Designing a minibinder against a Burkholderiales ATPase with chaperone activity

The target was an ATPase with chaperone activity from Burkholderiales, or possibly one domain of it.

Target sequence: MYDHNQTLVPDSFLALYTRNSRPTLERRELEARYEACEDLALHVAELCRNRQQGVDDAPEALHHCYDGLIAPPLSTPRPEAVWVVRRVAELLEWPVPGWVDSAGE

Starting binder sequence: NMEELEEIIKKAYESLPKVSEEDKEYFEKFAKKLLRKIKKAPDEETKKILYEQVIKQIAFIKKFLLENEEKKKKQ

Predicted structure:
């Protein structure tokens, strides 16, 4: 019998809510947060494509996205916001700007 | 409360007159996807979690679109 629930949250996102090899969020909340982040990333990526933004725009566009994620009302925790920004870059096939690594701490 | 959420989305859509028709279409598509996720949720606890998240996601996208319009003017 397959456990298909485990394939809905990638390891990169699960790691954000794991401390000392233990989950720090209940699974229902983890899945909801993951899906929200993935939905936002997909939508931001579509907006960037629609504006014909390319690799040269990546540092500014991704930083704009990050700033919006951490600001109210979302107030996204920095590691989660970094995950979204990396996901947007992946969807657009952009290199991840250097500032992203230090933003997540 | 789905009716309250639909009204919030409608008000957000109406607050985007400066945004291109294309970006408004993407906003509407995104909002419909989020409402569908709430409707398909397996239980009331999940619906409550999603409801709270969707309100914040709508506010983010609205702000993001408006800020992008201001950025175009600087280019």
């Amino acid at each position: 019998m397959y456990d298909h629930n485990q394939t809905l949250v990638p390891d990169s996102f699960l790691a954000l809510y794991t401390r000392n090899s233990r989950p720090t969020l209940e699974r229902r909340e983890l899945e909801a947060r993951y899906e929200a982040c993935e939905d936002l990333a997909l939508h931001v990526a579509e907006l960037c494509r629609n504006r014909q933004q390319g690799v040269d725009d990546a540092p500014e566009a991704l930083h704009h996205c990050y700033d919006g994620l951490i600001a109210p009302p979302l107030s996204t925790p920095r590691p989660e916001a970094v995950w979204v920004v990396r996901r947007v870059a992946e969807l657009l096939e952009w290199p991840v700007p250097g500032w992203v690594d230090s933003a997540g701490e | 409360n789905m009716e309250e959420l639909e009204e919030i989305i409608k008000k957000a859509y109406e607050s985007l007159p400066k945004v291109s028709e294309e970006d408004k279409e993407y906003f509407e598509k995104f909002a419909k996807k989020l409402l569908r996720k709430i409707k398909k949720a397996p239980d009331e606890e999940t619906k409550k979690i999603l409801y709270e998240q969707v309100i914040k996601q709508i506010a983010f996208i609205k702000k993001f679109l408006l800020e992008n319009e201001e950025k175009k003017k600087k280019q």

All structures and binding effects described here were computed rather than measured.

1. With Q53E, the binder was predicted to form its complex less readily. Q53, in the binder's third helix, packed against the target's A32, whereas glutamate lay against A36. A negative charge may have been unwelcome beside these nonpolar residues, on a helix that already carried several acids. The starting design remained the running best.

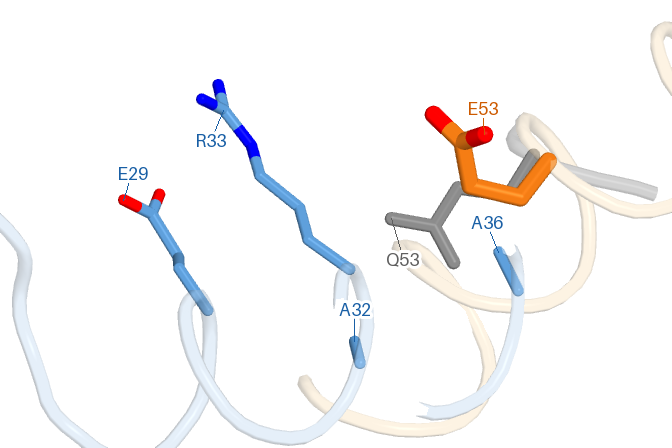
Q53E, with the old side chain in gray, the new one in orange and target residues E29, A32, R33 and A36 in blue. Only one of the repeated predictions is pictured each time, with dashes for its possible hydrogen bonds; a bond that most other predictions lack is treated as absent in the text.

2. Y26V was expected to strengthen the complex greatly. The tyrosine, in the binder's second helix, had rested on the target's E46 and N50, while valine packed against H43, E46 and L47. Binder K29 also gained a salt bridge to target E46. The compact hydrophobic side chain probably let the helices sit together more snugly. This became the running best.

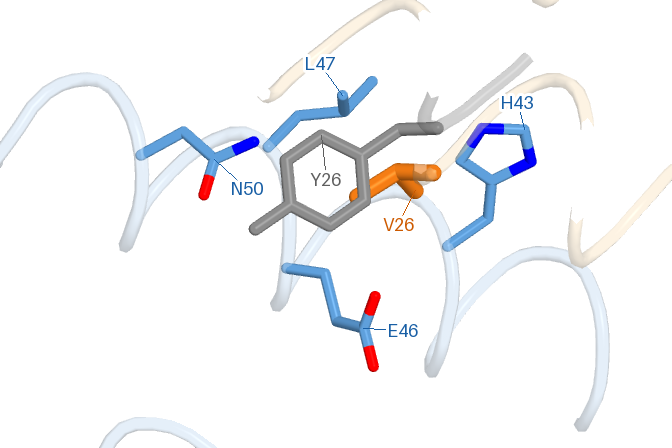
Y26V with target residues H43, E46, L47 and N50.

3. Once E22A was introduced, the modelled interaction strengthened. Both residues, in the second helix, packed against the target's N50 and hydrogen-bonded to it through the backbone, so their contacts did not explain the gain. Shedding an unpaired charge may have helped, and alanine also suits a helix. The edit was carried forward.

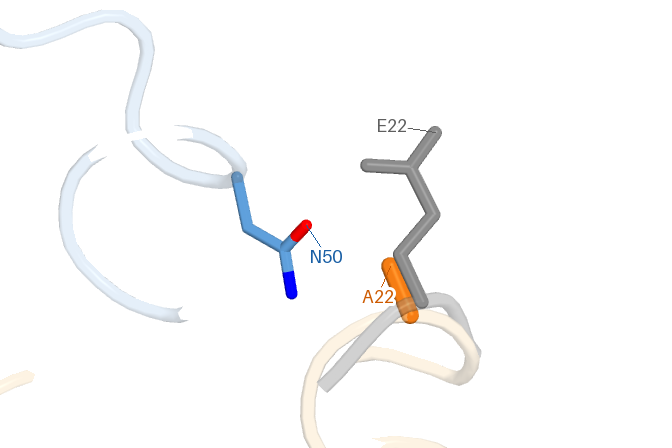
E22A with target residue N50.

4. A59T+I61L+N68E was predicted to impair binding severely. All three lay in the third helix. Threonine kept alanine's contact with the target's P73, but leucine lay on L40 and H43, where isoleucine had touched L47. Glutamate lost asparagine's backbone hydrogen bond to target R51 and bonded to the target's Q53 and H64 instead. No single edit could be blamed, and none was kept.

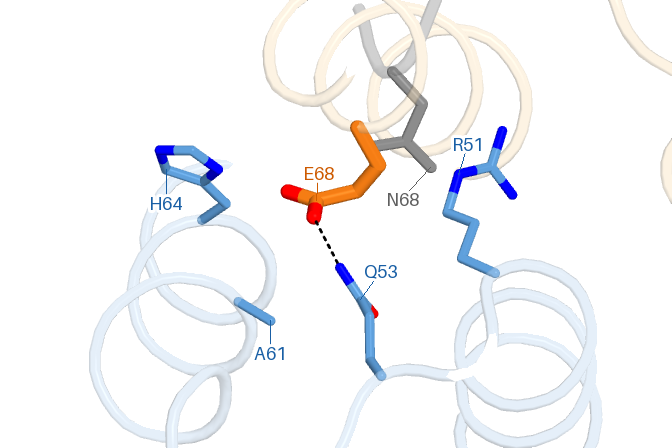
N68E with target residues R51, Q53, A61 and H64.

5. For N68E alone, binding was expected to fall. Glutamate formed a salt bridge with the target's R51 and a hydrogen bond with H64, but the backbone bond to R51 disappeared again, and binder F64 lost contact with target V44. The new ion pair apparently did not repay these losses, and N68 stayed. The milder decline suggested that the other edits had added to the cost in design 4.

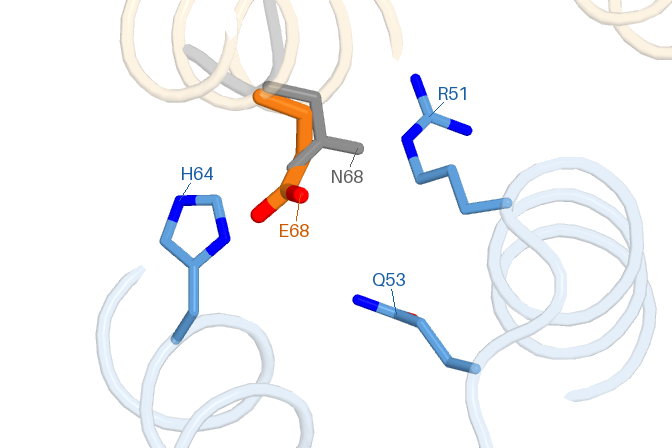
N68E with target residues R51, Q53 and H64.

6. With F60M, the complex was predicted to form far less readily. From the third helix, the phenylalanine filled a nonpolar patch made by the target's L40, V44, G68, L69 and L74. Methionine reached only the last three. Although hydrophobic, its slender chain probably could not fill the space of a broad aromatic ring. F60 was retained.

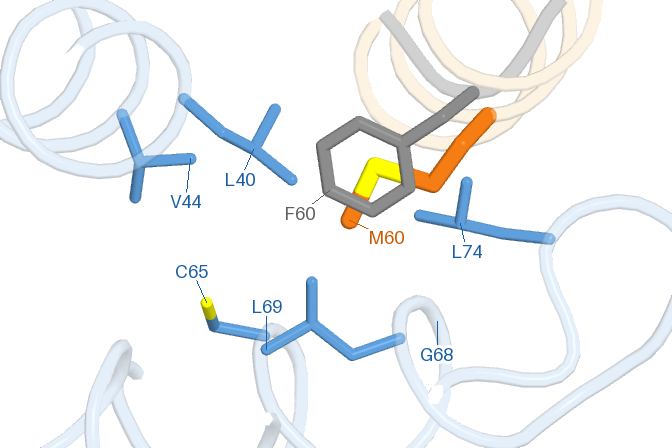
F60M with target residues L40, V44, C65, G68, L69 and L74.

7. E69H was expected to weaken the complex greatly. Neither residue, late in the third helix, made steady contact with the target, so direct contacts offered no explanation. Elsewhere, binder F30 and K33 stopped packing against target D39, hinting at an indirect shift in the fit. The edit was dropped.

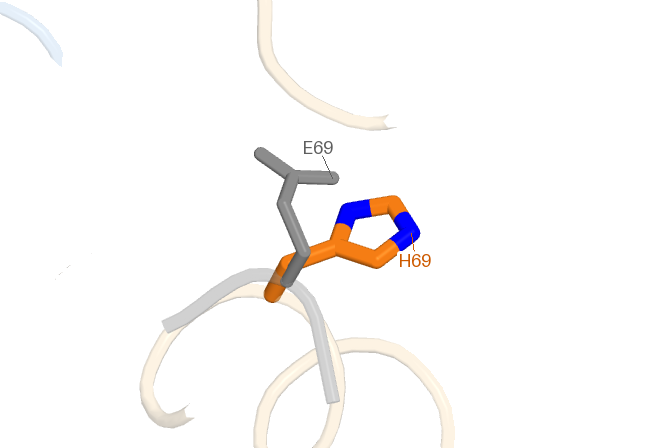
E69H, with no target residue close enough to be drawn.

8. Once E6K+F30L+E69H was introduced, the modelled interaction weakened sharply. Binder position 6, in the first helix, and position 69 had no steady target contacts before or after. In the second helix, F30 had packed against the target's D39, L40 and H43; leucine kept only H43 and added a backbone hydrogen bond to it. Since E69H had fared badly alone, the result said little about its companions. The running best stood.

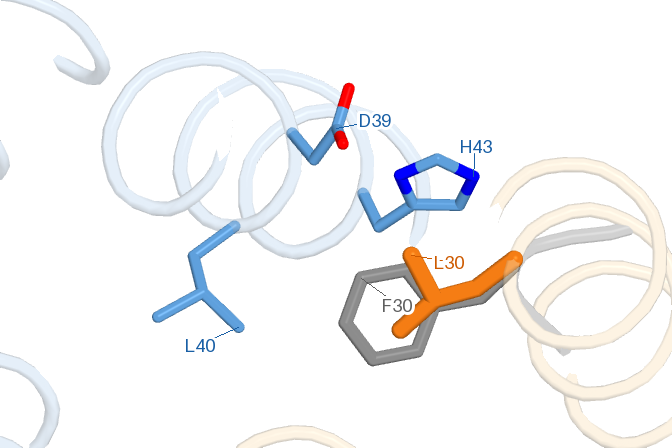
F30L with target residues D39, L40 and H43.

9. K72H was predicted to impair binding severely. The lysine, near the end of the third helix, lay close to the target's R51, also positively charged, whereas histidine made no steady contact. Removing that apparent repulsion might have been expected to help, and the local contacts did not account for the loss. K72 stayed.

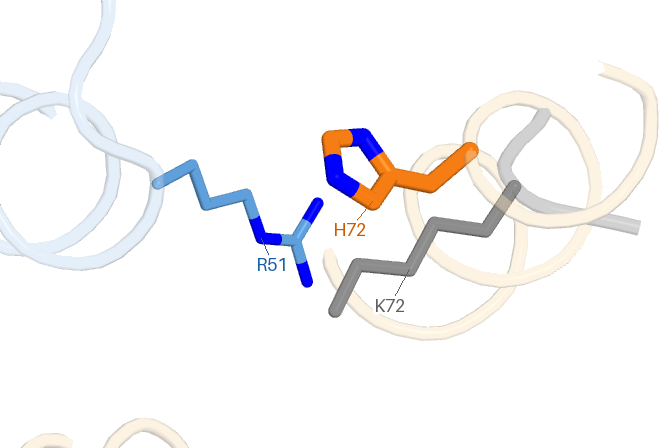
K72H with target residue R51.

10. For N1S+F30L+Q57M, binding was expected to rise. The binder's first residue made no steady contact in either form, and L30 again packed against the target's H43 with a backbone hydrogen bond. In the third helix, Q57 had touched target A36 and bonded to its backbone; methionine gave up that bond but packed against both A36 and L40, a plausible match for this nonpolar surface. The credit could not yet be divided, and all three edits entered the running best.

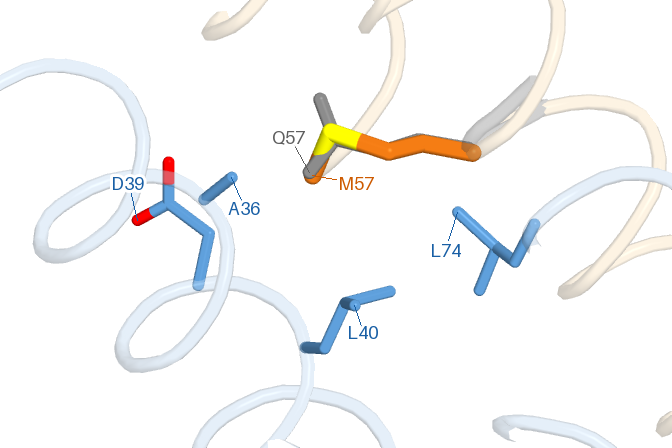
Q57M with target residues A36, D39, L40 and L74.

11. With K32E+Q53E+E69H, the complex was predicted to form far less readily. Binder positions 32 and 69 had no steady target contacts either way. Q53 had packed against the target's A32 and hydrogen-bonded to its backbone, and glutamate traded both contacts for a salt bridge to R33. Two of these edits had already been unfavorable alone, so the effect of K32E remained unknown. None was kept.

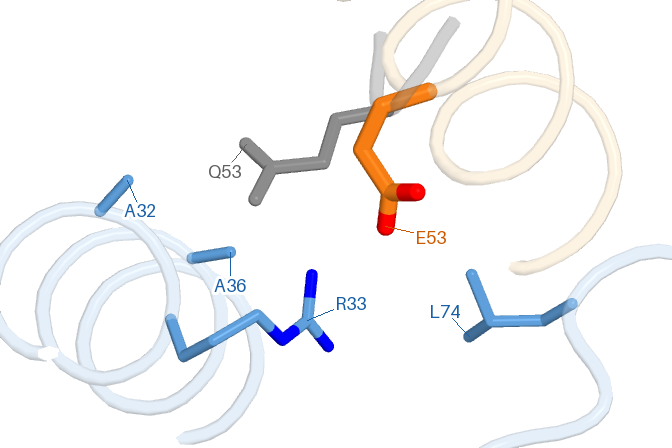
Q53E with target residues A32, R33, A36 and L74.

12. K37L was expected to weaken the complex greatly. The lysine, in the second helix, formed salt bridges with the target's E35 and D39. Leucine packed against E35 and A36 but could pair with neither acid, and binder K33 also lost its bridge to D39. This acidic patch seemed to need a positive partner, and K37 was retained.

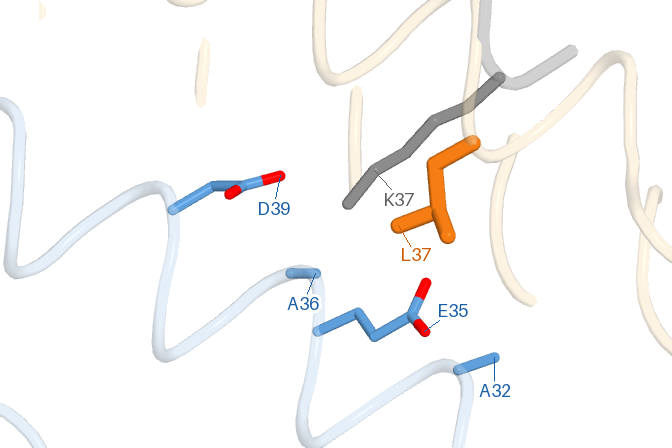
K37L with target residues A32, E35, A36 and D39.

13. Once L30K+E45K+Q53E was introduced, the modelled interaction weakened sharply. The binder could not be placed on the target with confidence, so its new contacts were unknown. The edits put a charge where L30 had packed against target H43, reversed the charge that paired with target R28, and removed the glutamine bonded to target A32. Any of these could have contributed, and all were discarded.

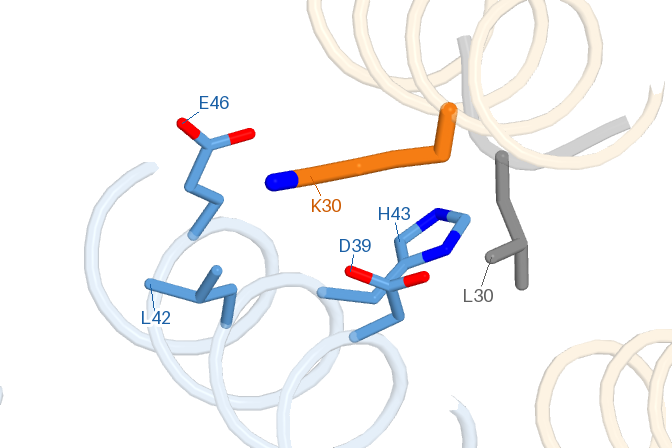
L30K with target residues D39, L42, H43 and E46.

14. L65I was predicted to make little difference to binding. Both side chains packed against the target's L47 from the third helix, suggesting that this contact tolerated a change in branching when size and hydrophobicity were preserved. The running best kept L65.

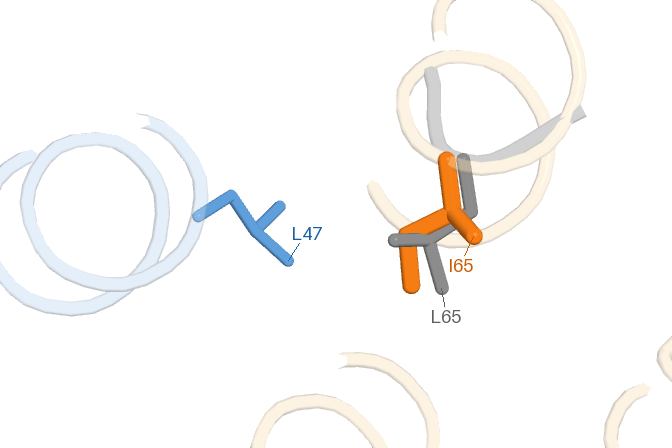
L65I with target residue L47.

15. For L30F, binding was expected to fall. The restored phenylalanine touched the target's D39 as well as H43, but the backbone hydrogen bond to H43 was lost. The smaller leucine probably allowed a better approach to the histidine. This reversal isolated position 30 and suggested that F30L had contributed to the gain in design 10. L30 stayed.

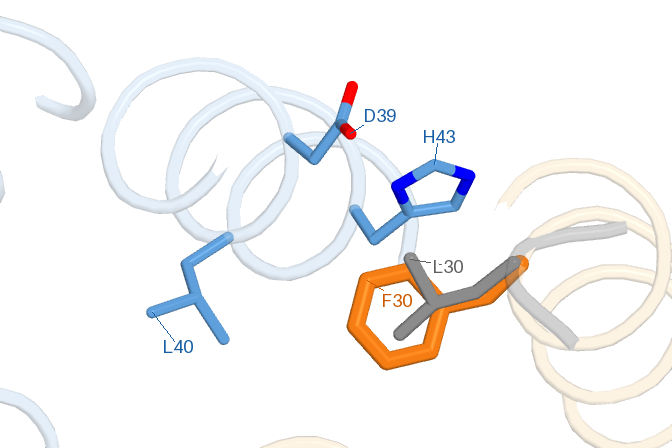
L30F with target residues D39, L40 and H43.

16. With A59F, the complex was predicted to form less readily. The alanine sat against P73 in a target loop, whereas the much larger phenylalanine only grazed it. The ring probably could not settle into the space that suited a methyl group, and A59 was retained.

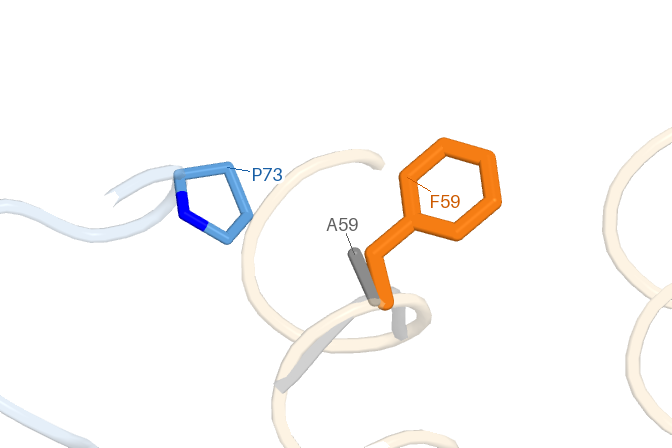
A59F with target residue P73.

17. K56E was expected to leave the complex essentially unchanged. Both residues packed against the target's P73 and L74 from the third helix. The contact presumably depended on the hydrocarbon part of the side chain rather than its charge. The running best kept K56.

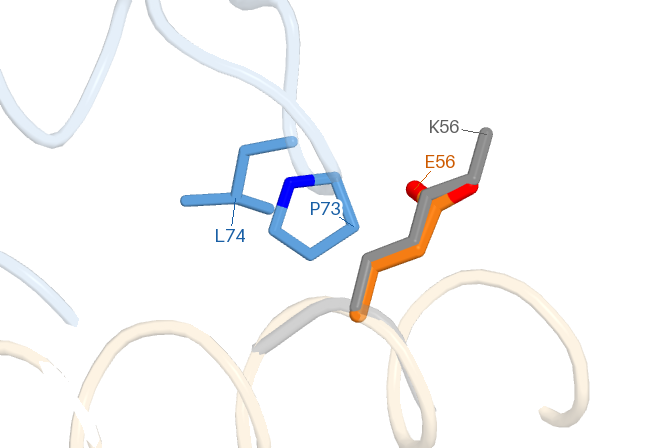
K56E with target residues P73 and L74.

The best design overall was design 10, which carried N1S+E22A+Y26V+F30L+Q57M. It was predicted to bind far better than the starting design, and its interface was modelled with confidence.

Final binder sequence: SMEELEEIIKKAYESLPKVSEADKEVFEKLAKKLLRKIKKAPDEETKKILYEQVIKMIAFIKKFLLENEEKKKKQ

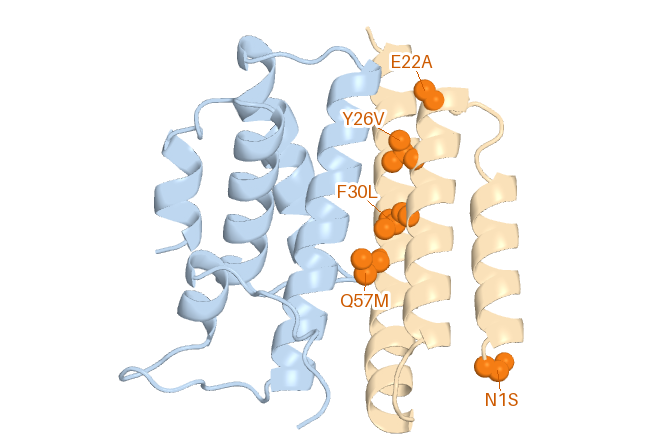
The final complex, with the target in pale blue, the binder in pale orange and the side chains that differ from the start as orange spheres.

The predictions favored a hydrophobic center on the binder's third helix. Aromatic F60 covered the target patch around L40, V44 and L69, flanked by M57 on A36 and L40 and by I61, F64 and L65 on L47, although the methionine was never tested alone. On the second helix, smaller nonpolar residues were preferred: alanine at 22 beside target N50, valine at 26 against H43, E46 and L47, and leucine at 30 against H43.

Around this center, the predictions favored complementary charges, above all binder K37 opposite target E35 and D39. Binder K33 and K29 paired with target D39 and E46, and binder D43 and E45 with target R28. Neutral amides were preferred to glutamate at binder positions 53 and 68, even where glutamate could form a salt bridge, while positions 56 and 65 tolerated the substitutions tried. The changes to avoid were aromatic bulk at binder positions 26, 30 and 59, loss of the ring at 60 or the charge at 37, and, for reasons the contacts left unclear, histidine at 69 or 72.